# Refining a minibinder against a PH domain-containing protein

The target is a PH domain-containing protein from Acidobacteriota.

Target sequence: MTTEKIERNKWIDAVGKLISLTQERKLVWRVTYGQATGWDSPPTLYEATYGSKTLRLSGQQLYLVEPESDAAWEFPETEATAHLLEAVQYQIVGVGGFLDELLAEAV

Starting binder: SFLSPKAKKKLRRMARKARKLDKLFEKYKKEARKYNDDEDRIELYFKILGRSFPPSKTDEDYLKSARLYATLLGMPDEVIDKLVEEIRKILEEN

In silico complex, binder last:
Amino acid sequence: MTTEKIERNKWIDAVGKLISLTQERKLVWRVTYGQATGWDSPPTLYEATYGSKTLRLSGQQLYLVEPESDAAWEFPETEATAHLLEAVQYQIVGVGGFLDELLAEAV
Amino acid sequence: SFLSPKAKKKLRRMARKARKLDKLFEKYKKEARKYNDDEDRIELYFKILGRSFPPSKTDEDYLKSARLYATLLGMPDEVIDKLVEEIRKILEEN
């Protein structure tokens, strides 16, 4: 296994752990907005605090951001980052809570 | 309760599919051990797949994730194809 492949796998595994933490609500996301460009509305961003760092998700683009600087590192974009976006949106919308409330009358 | 008979039937169908997927994933965790000795990675990927049912967007996006994770675990293409097809059959059941 090459060094490049080992490092790529580490990045994908990290996203897998972020998905798991998000599903467990141990990693909690909030909605924020980036800067508008031109006449377009600002893009929707999702952010979460992990230790001393900030995770920022714009679409399927995931970044590790240092809060006190402009430094950011982009995770490789894969099907795992697309999966993370789905998990984050599920959490933000409150789909689980909505379904639990709706179905409580059935029990 | 005002939950319709149609909604109750859909809930029972989803519960059945979830149970079938859980059994399938237990089978393929054992299969993955033939090609990967990292138990934590095997558990991670099958756990997040199980927790992502039902898929919120499309069945095909769910299948793409399953294929990626099985590939990362080192499963042979023939085994991955069979896993993905078995998942698809469960998703498509009435």
């Amino acid at each position: 296994m090459t060094t490049e492949k080992i490092e790529r796998n580490k990045w994908i595994d990290a996203v897998g752990k972020l998905i798991s933490l998000t599903q467990e609500r141990k990693l909690v996301w909030r909605v924020t907005y980036g800067q508008a460009t031109g006449w377009d509305s600002p893009p929707t961003l999702y952010e979460a605090t992990y230790g001393s760092k900030t995770l920022r998700l714009s679409g399927q683009q995931l970044y590790l951001v240092e809060p006190e600087s402009d430094a950011a590192w982009e995770f490789p974009e894969t099907e795992a980052t697309a999966h993370l976006l789905e998990a984050v949106q599920y959490q933000i919308v409150g789909v689980g809570g909505f379904l639990d409330e709706l179905l409580a009358e059935a029990v | 309760s005002f939950l319709s008979p149609k909604a109750k039937k859909k809930l029972r169908r989803m519960a059945r599919k979830a149970r079938k997927l859980d059994k399938l994933f237990e089978k393929y965790k054992k299969e993955a051990r033939k090609y990967n000795d990292d138990e934590d990675r095997i558990e991670l990927y099958f756990k997040i797949l199980g927790r992502s049912f039902p898929p919120s967007k499309t069945d095909e996006d769910y299948l793409k994730s399953a294929r990626l994770y099985a590939t990362l675990l080192g499963m042979p293409d023939e085994v991955i194809d069979k896993l993905v097809e078995e998942i698809r059959k469960i998703l498509e059941e009435n």

All structures and binding effects here come from computation rather than measurement.

## The binder's second helix and its surroundings

Arg51Ala + Asp61Thr is predicted to hurt binding badly relative to the starting design, our first parent. Arg51, on the binder's second helix, normally lies against target Gln23 and Glu24 and forms a salt bridge with the latter, while binder Asp61 has no steady partner. Alanine offers neither reach nor charge, but the mutant cannot be placed reliably, so the cause is uncertain.

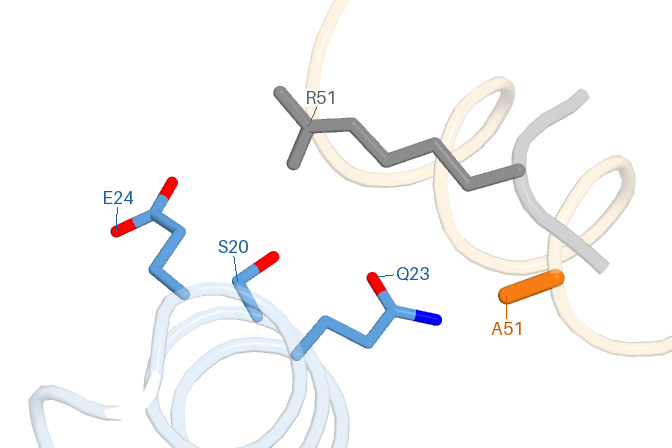
Arg51Ala, with the old side chain gray, the new one orange, and target Ser20, Gln23 and Glu24 blue. Each close-up shows one of several predicted models, with close polar atoms joined by dashes; the text follows the consensus of the predictions, so the two can differ.

For Leu11His + Lys47Tyr, the prediction is much weaker binding. In the parent, Leu11 on the first helix touches target Leu103, and Lys47 on the second pairs with target Glu24. The mutant makes one polar and the other uncharged, and no dependable complex emerges to separate their effects.

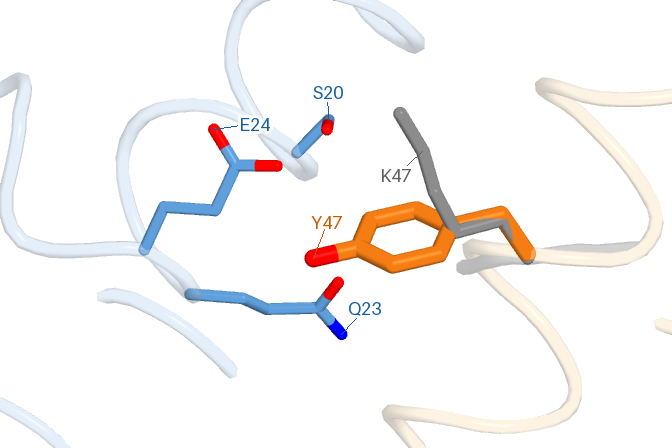
Lys47Tyr laid onto the parent's pose, near target Ser20, Gln23 and Glu24.

With Lys47Ala + Tyr69Trp, the binder is expected to hold the target less firmly. Lys47 again loses its charge, and Tyr69, which packs and hydrogen-bonds with target His83 from the binder's third helix, becomes a larger ring with no hydroxyl. Either could matter, and the new contacts are too uncertain to read.

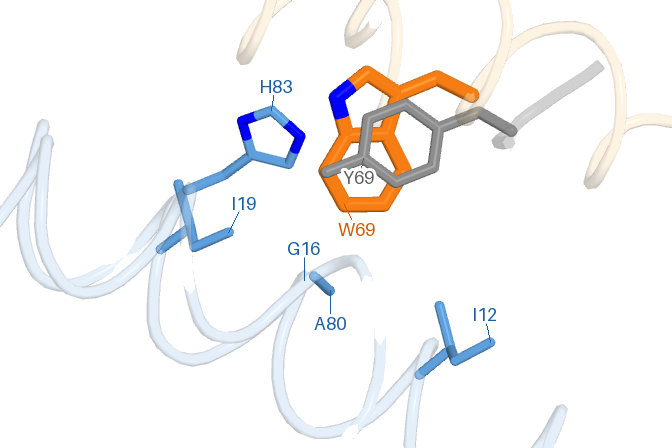
Tyr69Trp among target Ile12, Gly16, Ile19, Ala80 and His83.

The Asn36Glu + Arg51Ala mutant binds far worse in the model. Binder Asn36 sits in a loop with no steady target contact, so suspicion falls on the arginine, but nothing isolates it and the docking is again unreliable.

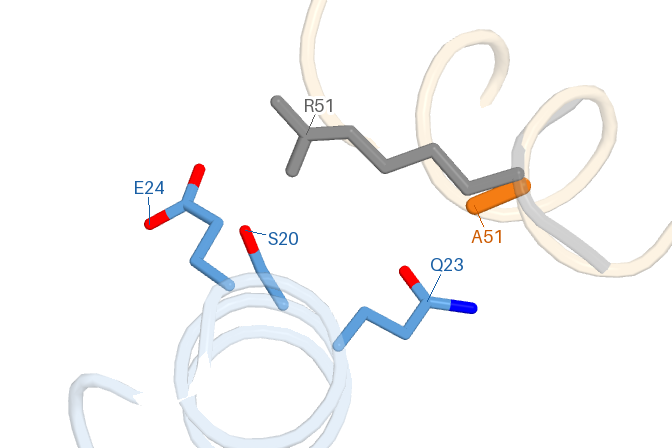
Arg51Ala superimposed on the parent's pose, near target Ser20, Gln23 and Glu24.

## The third helix and the loop before it

Pro55Gln + Leu68Phe is predicted to be a better binder than the parent. Pro55, in the binder's loop, only grazes target Glu86, whereas glutamine hydrogen-bonds to target Gln23 and rests on target Tyr90. On the third helix, Phe68 keeps leucine's contacts with target Glu79 and Ala80 and also reaches target Ile12. Nearby, binder Lys57 gains a hydrogen bond to target Gln89, while binder Ser56 loses its bonding to target Glu86. Either substitution could supply the gain, and both pass into the new parent.

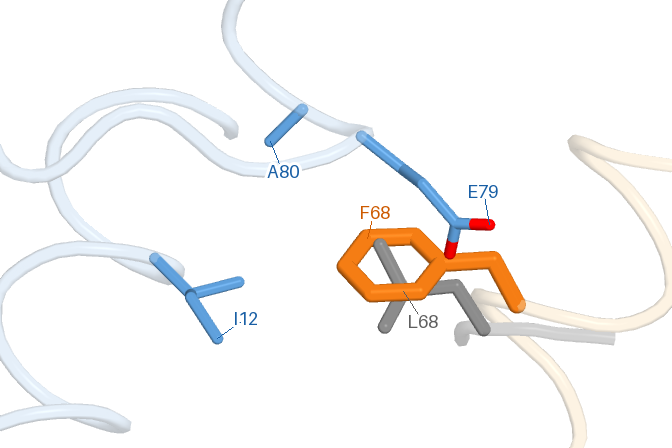
Leu68Phe with target Ile12, Glu79 and Ala80.

Gln55Tyr + Tyr69Leu yields a binder expected to grip much less firmly. It replaces both the amide that bonds to target Gln23 and the phenol that engages target His83. Leucine cannot supply that hydrogen bond, though without a trustworthy complex this explanation remains an inference.

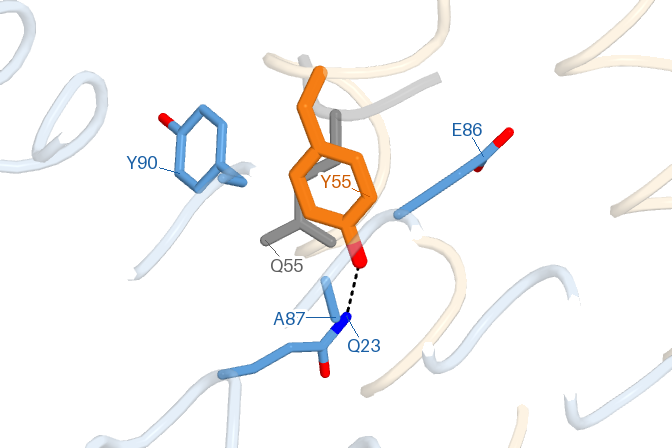
Gln55Tyr with target Gln23, Glu86, Ala87 and Tyr90.

Ile48Met + Gln55His looks very damaging to predicted binding. Binder Ile48 nestles against target Gly16, Ile19 and Ser20, where glycine leaves room for a branched hydrophobe. Flexible methionine may fit less well, but the loop changes too, and the mutant's placement is unresolved.

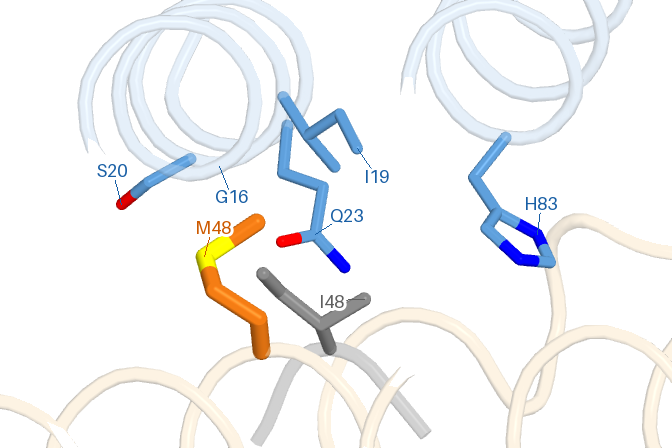
Ile48Met with target Gly16, Ile19, Ser20, Gln23 and His83.

For Glu39Pro + Ser65Phe, computed binding improves. Binder Ser65 hardly reaches target His83, while phenylalanine spreads from the third helix over target Ala82, His83 and Glu86. Binder Ile48 also trades target Gly16 for Gln23 and His83. Position 39, in the binder's second helix, makes no steady contact either way, so added ring packing is the likelier cause, although proline could act on the fold. Both substitutions join the parent.

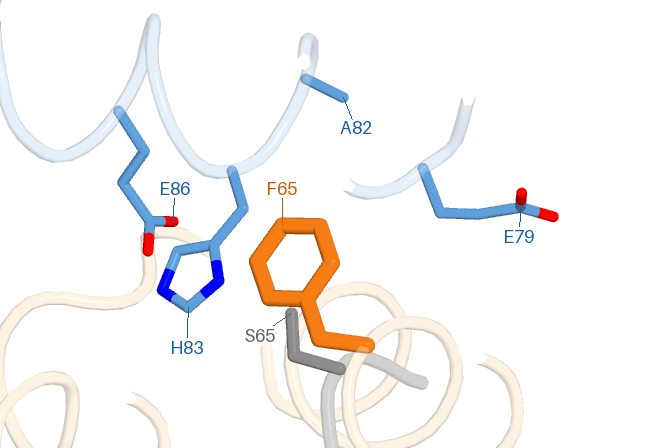
Ser65Phe with target Glu79, Ala82, His83 and Glu86.

## Around target Asp13 and Glu24

With Tyr45Phe + Arg51Ala, the modelled hold weakens. Removing the hydroxyl from Tyr45, on the binder's second helix, ends its hydrogen bond to target Asp13. Binder Ala51 still touches target Gln23, but lacks the salt bridge to target Glu24 and the hydrogen bond that arginine makes to target Ser20 in this parent.

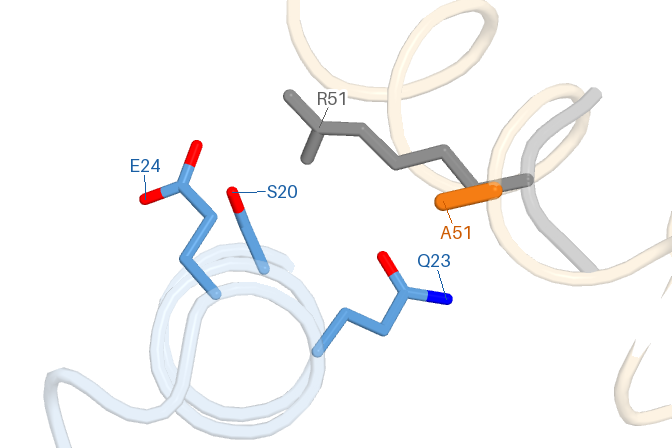
Arg51Ala with target Ser20, Gln23 and Glu24.

The Tyr45Phe + Gln55Glu mutant is predicted to bind about the same, so the parent stays. The hydrogen bond to target Asp13 goes again, while binder Glu55 rests on target Tyr90 as glutamine does. The hydroxyl therefore seems dispensable, unless new contacts, such as binder Lys47 bonding to target Ser20, compensate.

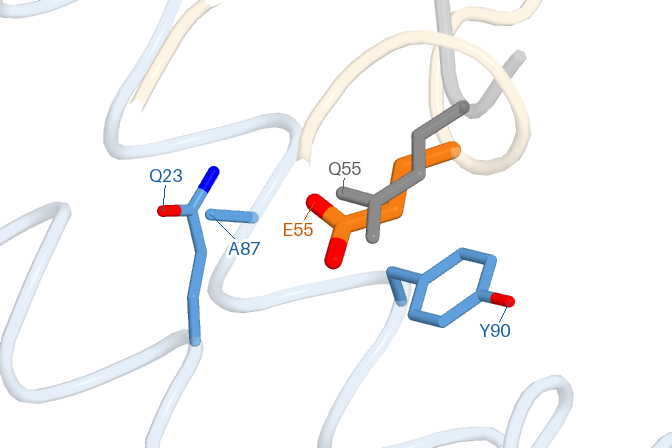
Gln55Glu with target Gln23, Ala87 and Tyr90.

Arg41Met + Arg51Glu is computed to be a worse binder. Met41, on the binder's second helix, preserves packing against target Asp13 but not the salt bridge, and binder Glu51 retains only target Gln23. Removing two positive charges and adding a negative one plausibly suits this acidic surface poorly.

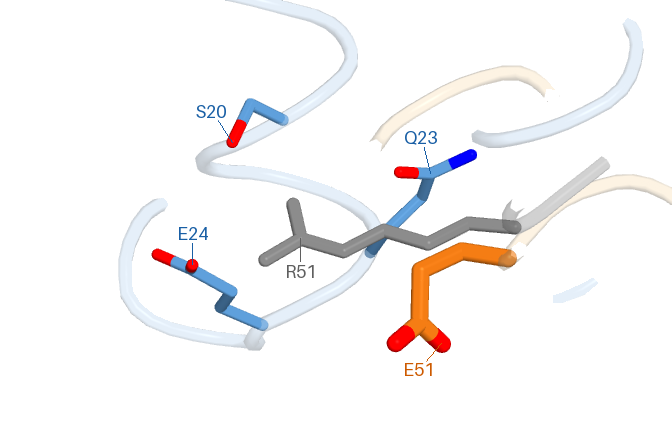
Arg51Glu with target Ser20, Gln23 and Glu24.

## Packing across the target's helices

Phe65Tyr + Tyr69Met loosens the predicted grip. Binder Tyr65 keeps target Ala82 and His83 but loses Glu86, while binder Met69 touches His83 without a hydrogen bond and leaves target Ala80. Both changes thin the same patch, so I cannot assign the loss to one.

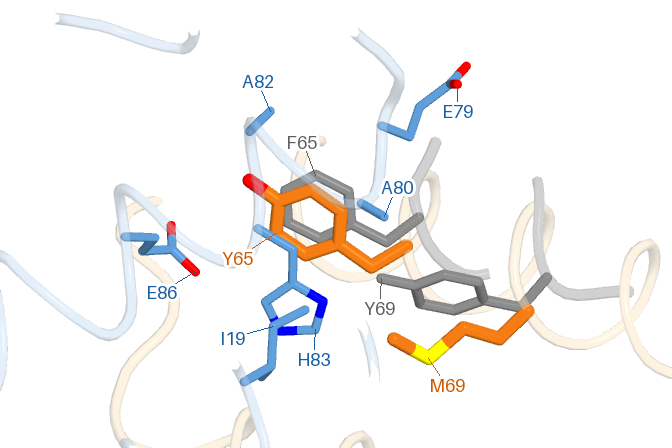
Phe65Tyr + Tyr69Met with target Ile19, Glu79, Ala80, Ala82, His83 and Glu86.

Leu44Phe + Gln55Phe seems neutral in the prediction and is not kept. On the binder's second helix, Phe44 adds target Ser20 to leucine's contacts with Gly16 and Lys17, and binder Phe55 stays on target Tyr90. Packing lost against target Asp13 and Ala80 may offset any gain.

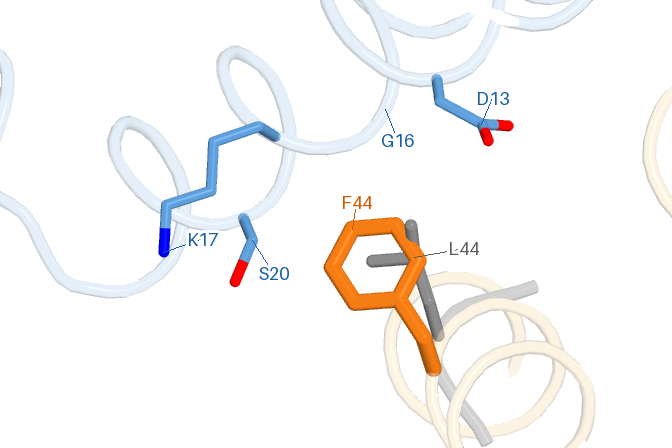
Leu44Phe with target Asp13, Gly16, Lys17 and Ser20.

For Ile48Thr + Arg51His, predicted binding is weakened. The binder's smaller, polar Thr48 keeps target Ile19, Ser20 and the backbone hydrogen bond to Gln23, but no longer packs against target Gln23 or His83. Binder His51 loses target Ser20 and Glu24, and binder Ser52 drops its hydrogen bond to His83. Both packing and polar losses may contribute.

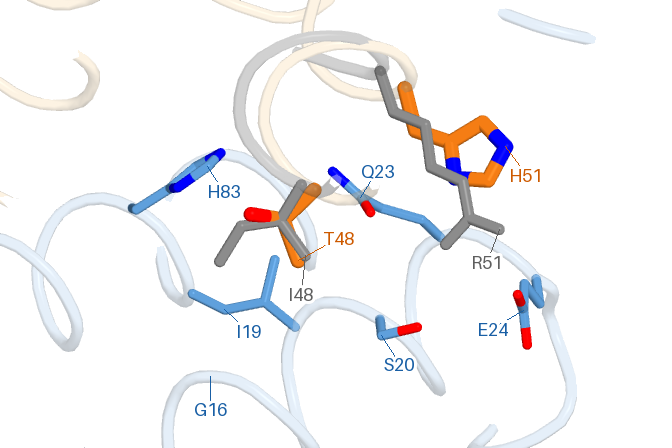
Ile48Thr + Arg51His with target Gly16, Ile19, Ser20, Gln23, Glu24 and His83.

With Phe2Ala + Arg51Ser, the binder is expected to hold about as firmly, and the parent stands. Binder position 2 has no steady contact before or after, and Ser51 keeps only target Gln23. The salt bridge to target Glu24 is thus apparently not essential. The contacts do not explain why this mutant fares better than the others lacking Arg51.

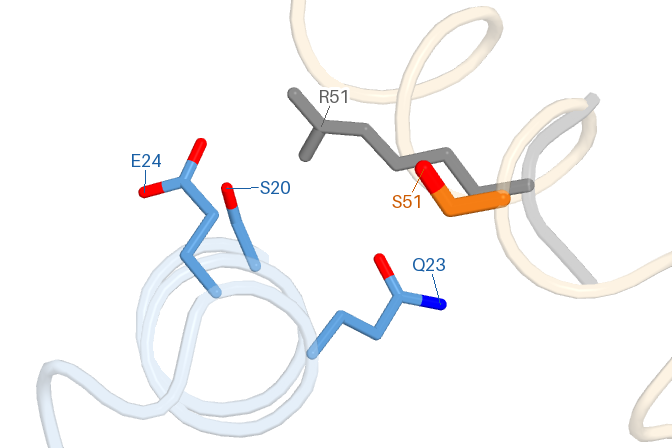
Arg51Ser with target Ser20, Gln23 and Glu24.

The Arg41Leu + Phe65Leu mutant binds far worse in the model. Binder Leu41 loses the salt bridge and scarcely meets target Asp13, while Leu65 keeps target His83 but not Ala82 or Glu86. Weakening two separate patches at once may account for the size of the drop.

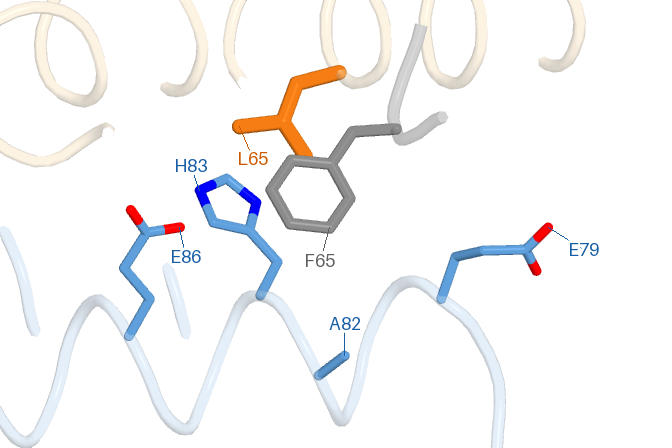
Phe65Leu with target Glu79, Ala82, His83 and Glu86.

## The edges of the interface

Leu3Phe + Leu72Ile is predicted to be about as good as the parent, which is retained. Unlike leucine, binder Phe3 reaches target Leu102, Leu103 and Glu105, but Ile72 on the third helix largely gives up target Ile12. The effects may cancel, or both may be small.

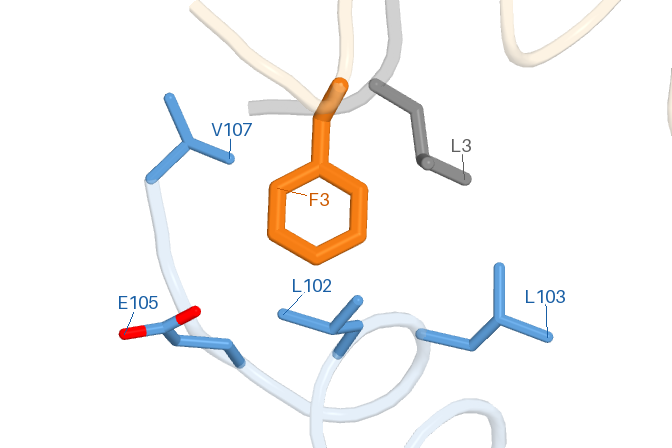
Leu3Phe with target Leu102, Leu103, Glu105 and Val107.

Arg41Tyr + Gln55Arg yields a weaker computed grip. Binder Tyr41 lies against target Arg8 and Asp13 but cannot form a salt bridge, while binder Arg55 still rests on target Tyr90. Binder Ile48 also loses packing against target Gln23 and His83, and new peripheral contacts apparently do not compensate.

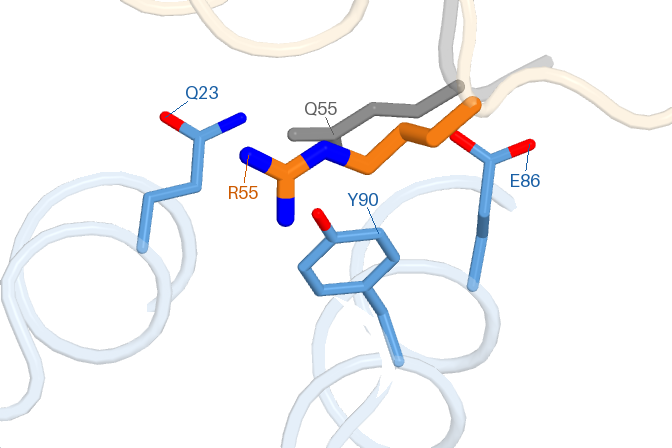
Gln55Arg with target Gln23, Glu86 and Tyr90.

## The whole interface

The best design carries Glu39Pro + Pro55Gln + Ser65Phe + Leu68Phe. It is predicted to bind far better than the starting design, with a confidently modelled interface.

Final binder: SFLSPKAKKKLRRMARKARKLDKLFEKYKKEARKYNDDPDRIELYFKILGRSFPQSKTDEDYLKFARFYATLLGMPDEVIDKLVEEIRKILEEN

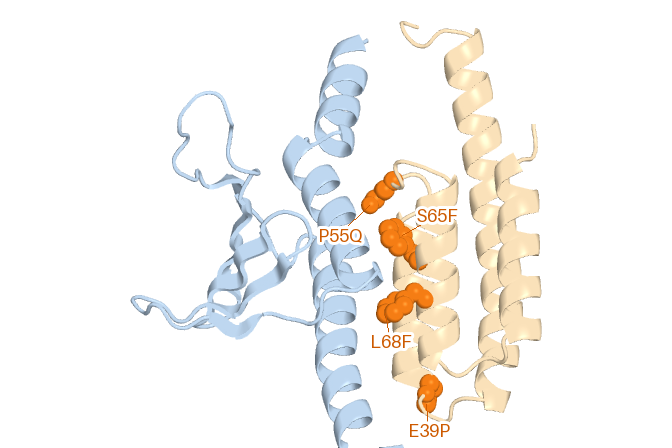
The final complex, with the target pale blue, the binder pale orange, and side chains that differ from the start as orange spheres.

The predictions favor an aromatic face on the binder's third helix: Phe65 over target Ala82, His83 and Glu86, Phe68 against target Ile12, Thr78 and Glu79, and Tyr69 hydrogen-bonded to target His83. On the second helix, they favor branched, hydrophobic Ile48 between the target's helices and positive Arg41 opposite target Asp13. Arg51 is the safer choice opposite target Glu24, although serine is tolerated in one pairing.

There appears to be more freedom at binder positions 44 and 45, which accept phenylalanine, and at 55, where glutamine, glutamate or phenylalanine can cover target Tyr90. Since every substitution comes paired with another, these preferences are inferences. On that footing, the predictions argue against neutralizing Arg41, replacing Ile48 or Tyr69, shrinking Phe65, or placing an acid opposite target Glu24.